The target is the excisionase of Brochothrix thermosphacta.

Target sequence: MPKPVEIDLNKIGTNPELTDVIYGNKEVICKAFSMNKSTLTQWLAEMRSNPKFESGVLNVTHKVVLIHIETFEKFCVWKSQNRYKQTRG

Starting minibinder sequence: SSAKLRAKIAELKAIYRQMRDALRAGLDGYSPEEKAKAKRLLKYIEINMETLDIVAEALDELDEMEDSAGQRAALSAMLQRMMNQAQGFIKNQ

Backbone model:
Amino acid sequence: MPKPVEIDLNKIGTNPELTDVIYGNKEVICKAFSMNKSTLTQWLAEMRSNPKFESGVLNVTHKVVLIHIETFEKFCVWKSQNRYKQTRG
Amino acid sequence: SSAKLRAKIAELKAIYRQMRDALRAGLDGYSPEEKAKAKRLLKYIEINMETLDIVAEALDELDEMEDSAGQRAALSAMLQRMMNQAQGFIKNQ
Repeated sequence: MPKPVEIDLNKIGTNPELTDVIYGNKEVICKAFSMNKSTLTQWLAEMRSNPKFESGVLNVTHKVVLIHIETFEKFCVWKSQNRYKQTRG
Repeated sequence: SSAKLRAKIAELKAIYRQMRDALRAGLDGYSPEEKAKAKRLLKYIEINMETLDIVAEALDELDEMEDSAGQRAALSAMLQRMMNQAQGFIKNQ
């Protein structure tokens, strides 16, 4: 019989490493952030061109792209703040 | 080849299955606060196991590529981060 593992539930909710290793594909991100795939593809291209966020997009193959969810969340916040900073007038 | 990456994926999936089974077996005995944490961790495990299946499928394509060292290095780093995180939830240091 395999030995059962014991889980430390106190590590959940205060462990920032959990959010650092959560990766999802485009379908997961689209569902979680309620966005269409073409918009996500454009945003991923913007992330890849920005050194602050490029590490959050893993182009494994042409068909398989993995996104680090916490980095994507930070990009969404940054993009919203950048829009406000660029408001002219 | 992808032998080391496939072995690490298999090892990590085995750890996730053990964690999932332990959480499911303990759910009825958890307090409401513990149950909420357990359900959150179960969702994390589900997402990560799906990601590992996607990565395993992608390795077939990488095996056909001559220049895939960058992708393999990035995947190795991702898998190591996922392994470290999973082990951090398991007692016994």

All structures and binding effects described here are computed predictions, not measurements.

## Design 1: Q18W and R81V

The Q18W/R81V variant, modelled with the target, is seemingly a weaker binder than the starting design, which remains the reference. In the binder's first helix, position 18 trades contact with target V5 for I7. In the third helix, valine cannot make the hydrogen bond that R81 gives target Y23, and only grazes V21. Either change could be responsible.

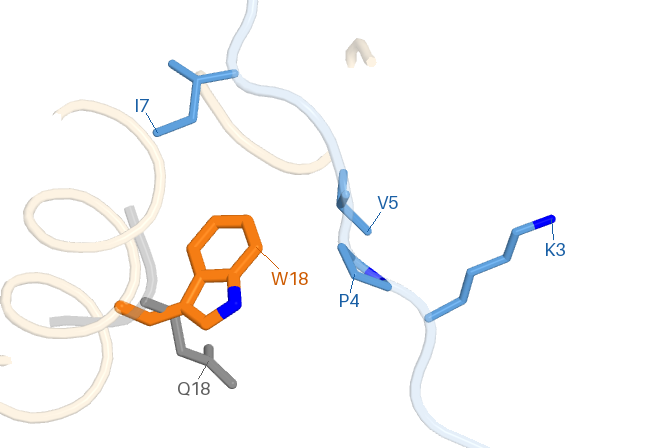
Q18W near target V5 and I7, with the old side chain gray, the new one orange and target residues blue. Only one of the repeated predictions is pictured each time, with dashes for its possible hydrogen bonds; the text goes by what most predictions agree on, which may be fewer bonds.

## Design 2: Q71V and M78D

Benchmarked against the reference, Q71V/M78D ranks lower for predicted binding. The complex is too uncertain to show new contacts. In the reference, Q71 only brushes target N59 and V60, whereas M78 nestles among target Y23, L58 and L66. A charged aspartate plausibly suits that hydrophobic patch poorly.

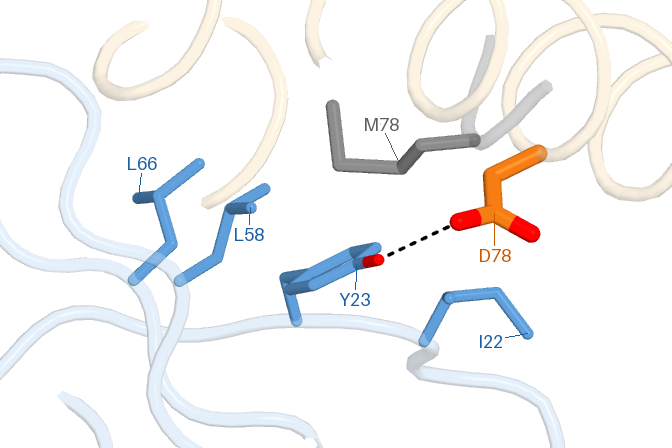
M78D with target Y23, L58 and L66.

## Design 3: L62S and Q85A

With L62S and Q85A, predicted binding is essentially preserved, and the reference stands. Serine gives up the contact of L62 with target T61. Alanine keeps contact with target V21 but loses glutamine's hydrogen bonds to the E17 and L18 backbone. These interactions appear dispensable, although a new contact between binder L41 and target L18 may compensate.

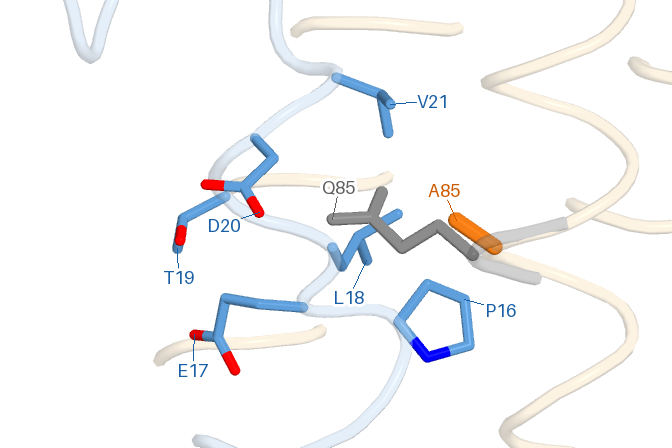
Q85A beside target E17, L18 and V21.

## Design 4: A74L and N92L

The modelled A74L/N92L variant seems no different as a binder, and neither change is kept. Leucine 74 rests against target L58, which alanine hardly reaches. In the binder's tail, position 92 loses a faint contact with target E6. The added hydrophobic contact brings no evident benefit.

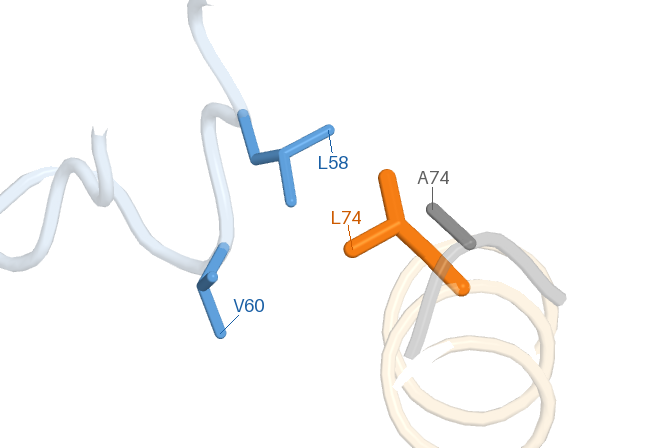
A74L next to target L58 and V60.

## Design 5: N48W and L75I

Against the reference, N48W/L75I ranks lower for predicted binding, and no reliable placement emerges. N48, in the second helix, originally lies just within reach of target V21, I22 and Y23, while L75 meets target V60. Tryptophan may be too large for the space, but the uncertain model cannot establish this.

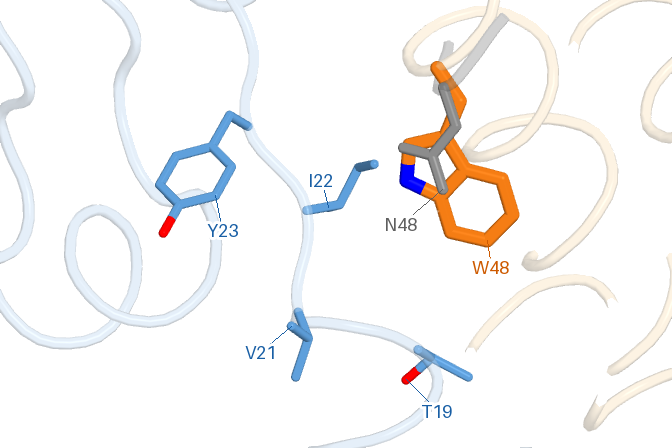
N48W near target V21, I22 and Y23.

## Design 6: Q85R and F89I

With Q85R and F89I, predicted binding is enhanced, and this design becomes the reference. Arginine 85 exchanges the backbone hydrogen bonds at target E17 and L18 for one at I12, and forms a salt bridge with target D20. Isoleucine 89 keeps the backbone pairing with target D8 but sheds phenylalanine's contacts with K11, I12 and L18. Binder K37 also gains a hydrogen bond to target N10. The charge pairing is an attractive explanation, though neither change is tested alone.

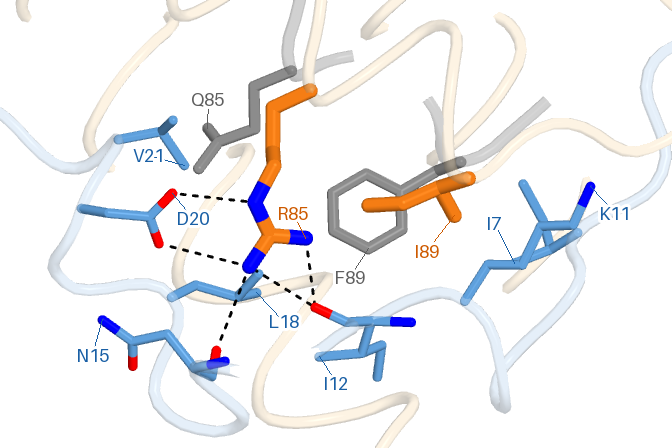
Q85R and F89I with target K11, I12, L18, D20 and V21.

## Design 7: Q18V and G88E

In the modelled complex, Q18V/G88E appears to bind about as well as the reference, which is retained. Valine meets target V5 just as glutamine does. Glutamate 88, like glycine, only skims target K11, so the opposite charges form no salt bridge.

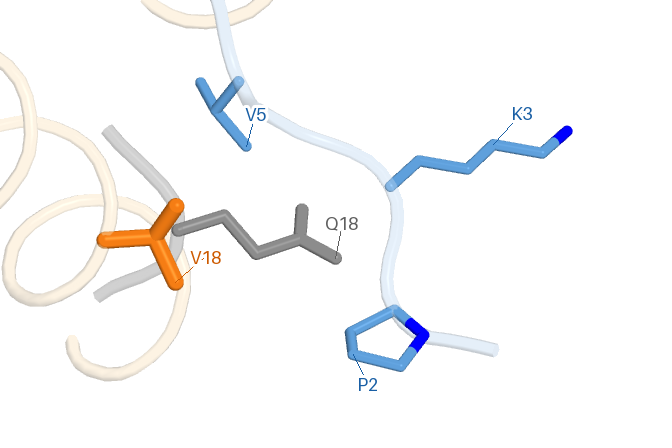
Q18V beside target V5.

## Design 8: I54Y and L75I

Compared with the reference, I54Y/L75I ranks far lower for predicted binding. Isoleucine 75 retains the contact with target V60. Tyrosine 54, in the second helix, extends beyond target V64 to N25 and L66 and hydrogen bonds to the K63 and V65 backbone. Meanwhile binder A22, K37 and Y44 lose contacts with target I7, N10 and V21. The ring may shift the binder's seating, though similar losses occur in design 7 with little effect.

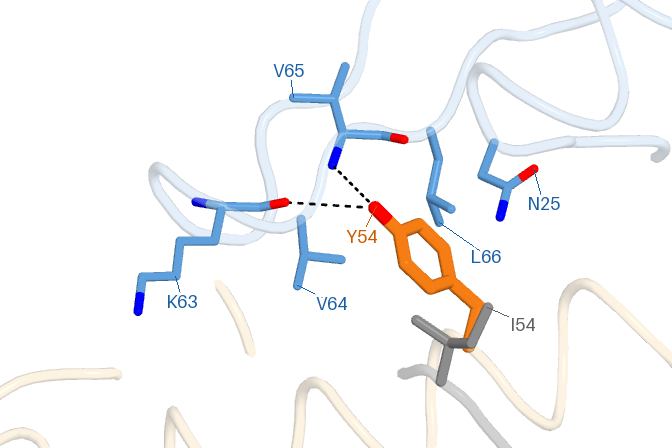
I54Y among target N25, K63, V64, V65 and L66.

## Design 9: I54F and R81T

With I54F and R81T, predicted binding is diminished, so both are dropped. Phenylalanine adds target N25 to the V64 contact. Threonine stays against target V21 but loses arginine's hydrogen bond to Y23. An aromatic residue at 54 again accompanies a decline, although R81T could contribute.

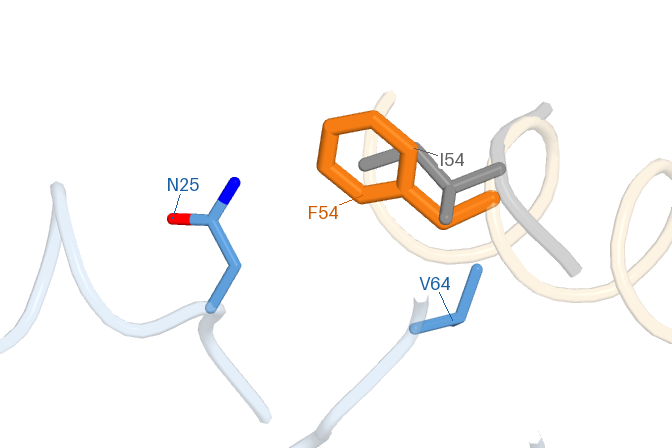
I54F against target N25 and V64.

## Design 10: Q18K and I54Y

The modelled Q18K/I54Y variant is seemingly a weaker binder and is set aside. Lysine preserves the contact with target V5, while tyrosine again spreads across target N25, V64 and L66. With different partner changes giving the same direction, the ring at 54 is the likely liability despite its wider reach.

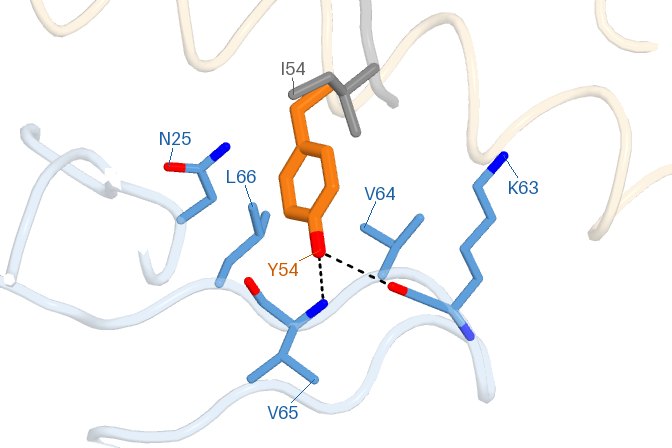
I54Y with target N25, V64 and L66.

## Design 11: R40M and V55R

Benchmarked against the reference, R40M/V55R ranks much lower for predicted binding. Both changes lie in the second helix. Methionine replaces arginine's hydrogen bond to the target P16 backbone with a contact at I12. Arginine 55 presses against target L66, which valine scarcely touches. Losing a polar anchor and placing a charge beside leucine could each be costly.

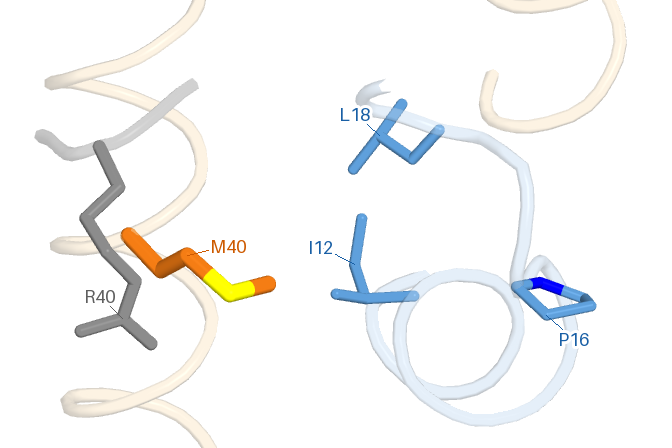
R40M near target I12, P16 and L18.

## Design 12: M78H and G88A

With M78H and G88A, predicted binding falls sharply, and the reference is unchanged. Alanine 88 gains a backbone hydrogen bond to target K11. Histidine 78 keeps target L58 but loses Y23 and L66. Together with design 2, this suggests that the patch needs a flexible, nonpolar side chain like methionine.

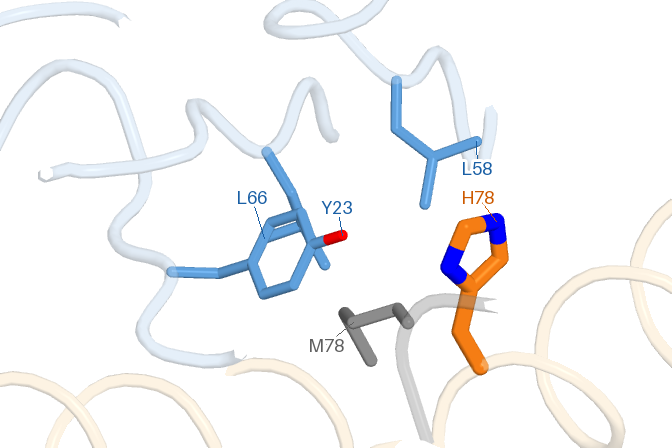
M78H facing target Y23, L58 and L66.

## Design 13: E34K and R81K

Modelled with the target, E34K/R81K seems an equivalent binder and is not adopted. Lysine 81 reproduces arginine's contact with target V21 and hydrogen bond to Y23. Position 34 meets target L9 with either charge, suggesting that this contact uses the side chain's carbon stem.

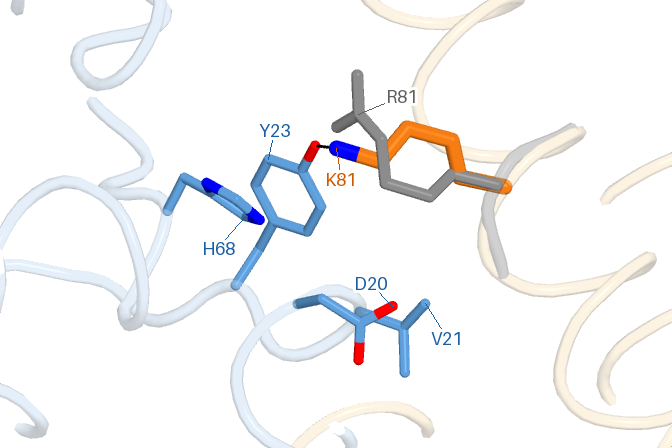
R81K beside target V21 and Y23.

## Design 14: R40W and K91V

Relative to the reference, R40W/K91V ranks far lower for predicted binding, and both changes are discarded. Tryptophan lies against target N15, L18 and T19 but forfeits the hydrogen bond to P16. In the tail, valine 91 keeps its backbone pairing with target E6 but loses contact with I7, and removes a positive charge near E6 and D8. Both nonpolar replacements of R40 accompany large declines, which points to a role for arginine without isolating it.

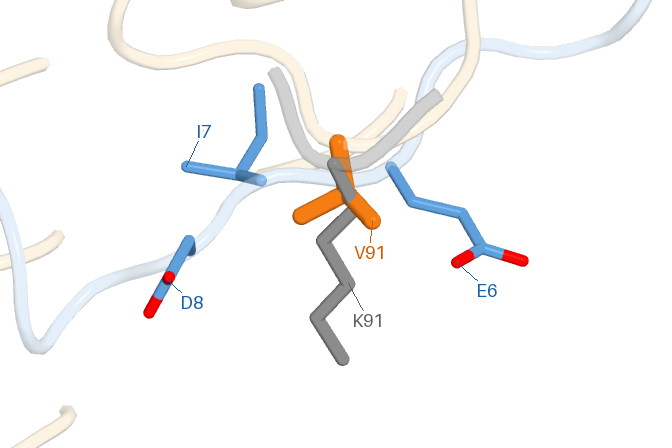
K91V along target E6, I7 and D8.

## Design 15: G29S and Y44S

With G29S and Y44S, predicted binding improves, making this the new reference. Position 29 has no stable target contact before or after. In the second helix, tyrosine 44 covers target L18, V21 and I22, whereas serine sits against D20 and hydrogen bonds to the T19 backbone. Binder A38, I47 and I89 gain contacts with target L9, V28 and I12, while R85 loses its hydrogen bond to I12. A small polar residue may let this loop settle closer, though G29S could help indirectly.

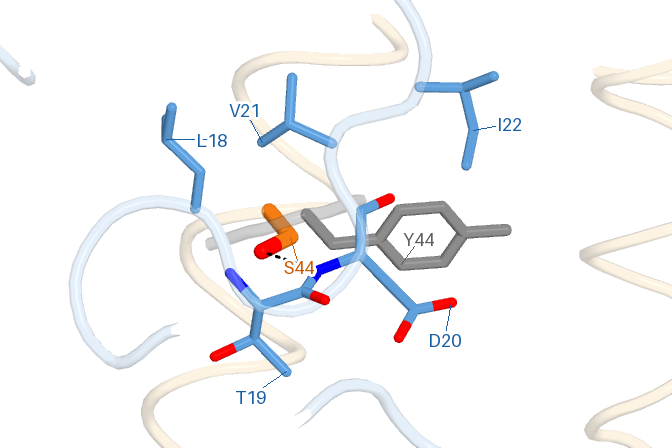
Y44S at the target loop from L18 to I22.

## Design 16: S44N and L62F

The S44N/L62F variant is, as modelled, a much weaker binder, and the reference holds. Asparagine moves the backbone hydrogen bond from target T19 to E17 and touches D20 and V21. Phenylalanine shifts position 62 from target T61 to V60, and binder Q71 and A38 lose V60 and L9. Both replacements are larger, so crowding at either site is possible.

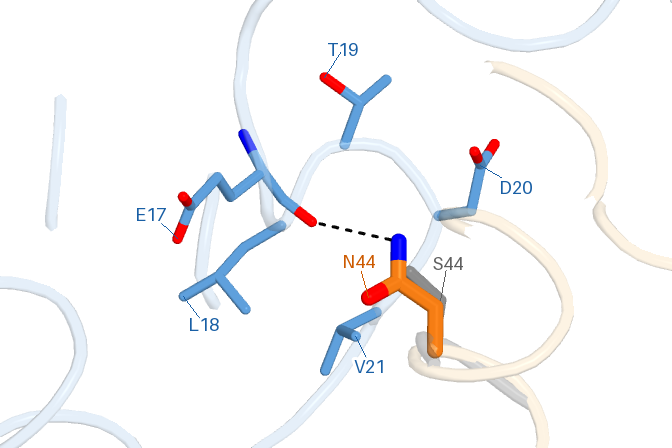
S44N with target E17, T19, D20 and V21.

## Design 17: E34L and R81I

Benchmarked against the reference, E34L/R81I ranks higher for predicted binding and takes its place. Leucine keeps the contact with target L9, now with a fully nonpolar side chain. Arginine 81 lies against target I22, Y23 and H68 and hydrogen bonds to Y23, while isoleucine only grazes them. The contacts do not explain the gain, but that hydrogen bond is evidently not essential here.

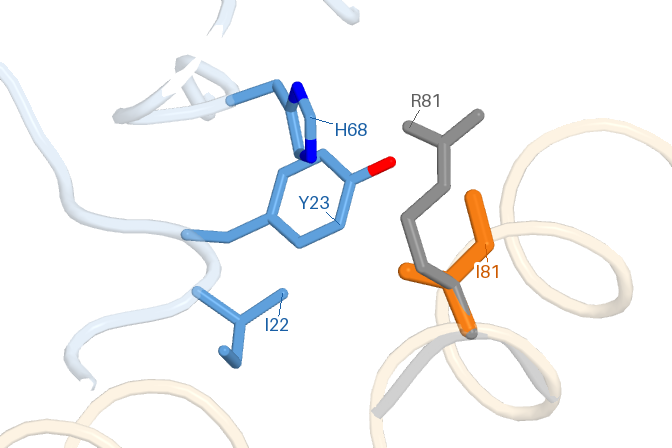
R81I near target I22, Y23 and H68.

## Design 18: L34E and Q93N

With L34E and Q93N, predicted binding is about the same, so the reference keeps L34 and Q93. Restored glutamate still meets target L9, and the terminal asparagine loses faint contacts with target V5 and E6. Unless Q93N masks a loss, this near reversion suggests that R81I supplies most of the preceding gain.

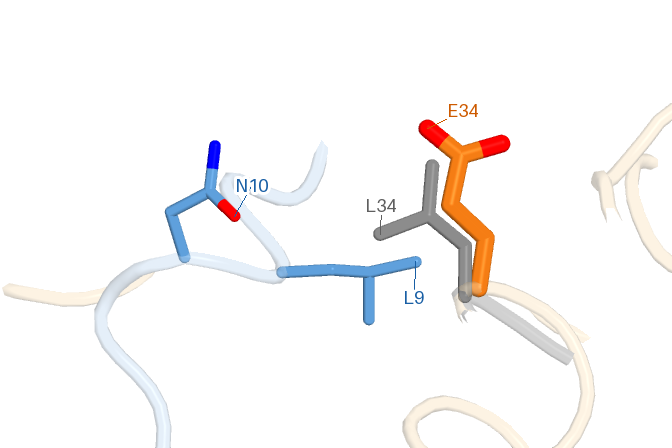
L34E beside target L9 and N10.

## Design 19: I81A and R85E

The modelled I81A/R85E variant is seemingly a far weaker binder and is not kept. Alanine 81 loses steady contact with the target. Glutamate 85 touches target T19 but gives up arginine's salt bridge with D20, hydrogen bond to the K11 backbone and contact with I22. Binder R40 also loses its hydrogen bond to target T19. Since alanine at 85 is tolerated in design 3, repulsion from D20 may add to the lost attraction, though I81A could contribute.

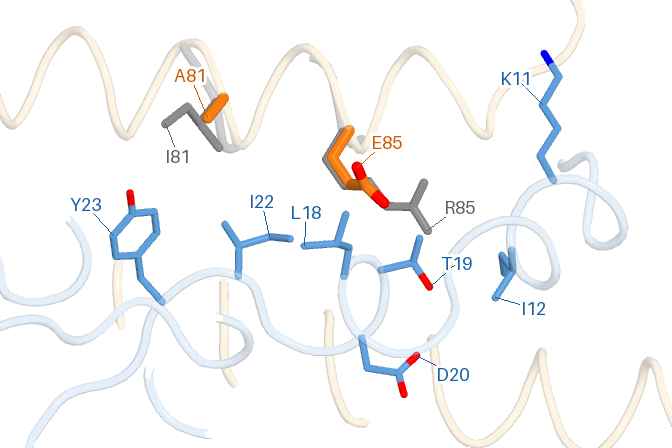
R85E and I81A with target K11, T19, D20, I22 and Y23.

## The resulting design

The best overall is design 17, carrying G29S, E34L, Y44S, R81I, Q85R and F89I. Its predicted binding is far better than that of the starting design, and its interface is modelled with confidence.

Final sequence: SSAKLRAKIAELKAIYRQMRDALRAGLDSYSPELKAKAKRLLKSIEINMETLDIVAEALDELDEMEDSAGQRAALSAMLQIMMNRAQGIIKNQ

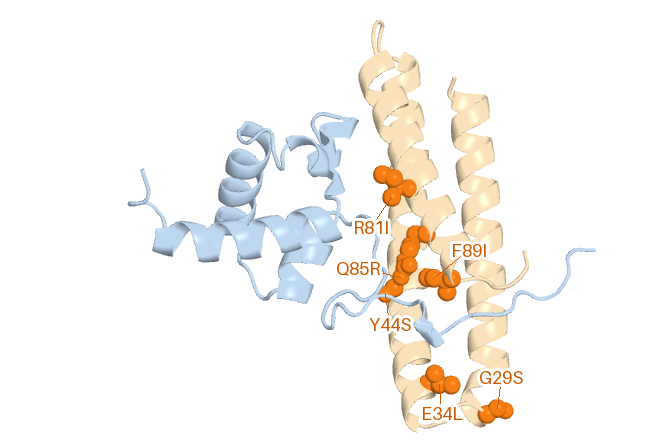
The final complex, with the target pale blue, the binder pale orange and side chains that differ from the start as orange spheres.

## What the target wants

At the target loop from T19 to Y23, the predictions favor polar partners: arginine at binder position 85 to pair with D20, arginine at 40 to hydrogen bond with T19, and a small serine at 44. Binder S44, N48 and T51 all hydrogen bond to this loop's backbone.

On the hydrophobic surface beside it, they favor methionine at 78 against target Y23, L58 and L66, with binder L75 at V60 and A58 at V64. Isoleucine is preferred at 81, for reasons the contacts leave open. Near the target's N-terminus, binder M19, L23, Y30 and L41 supply hydrophobic cover for I7, L9 and I12, while the backbones of binder I89 and K91 pair with target D8 and E6. Position 34 accepts either charge or leucine.

The predictions disfavor aromatic rings at 54, aspartate or histidine at 78, nonpolar replacements at 40 and glutamate at 85, with the caveat that each is tested alongside another change. They give no consistent reward for extra contacts: a side chain that suits the local charge and space tends to fare better than one that simply reaches more of the target.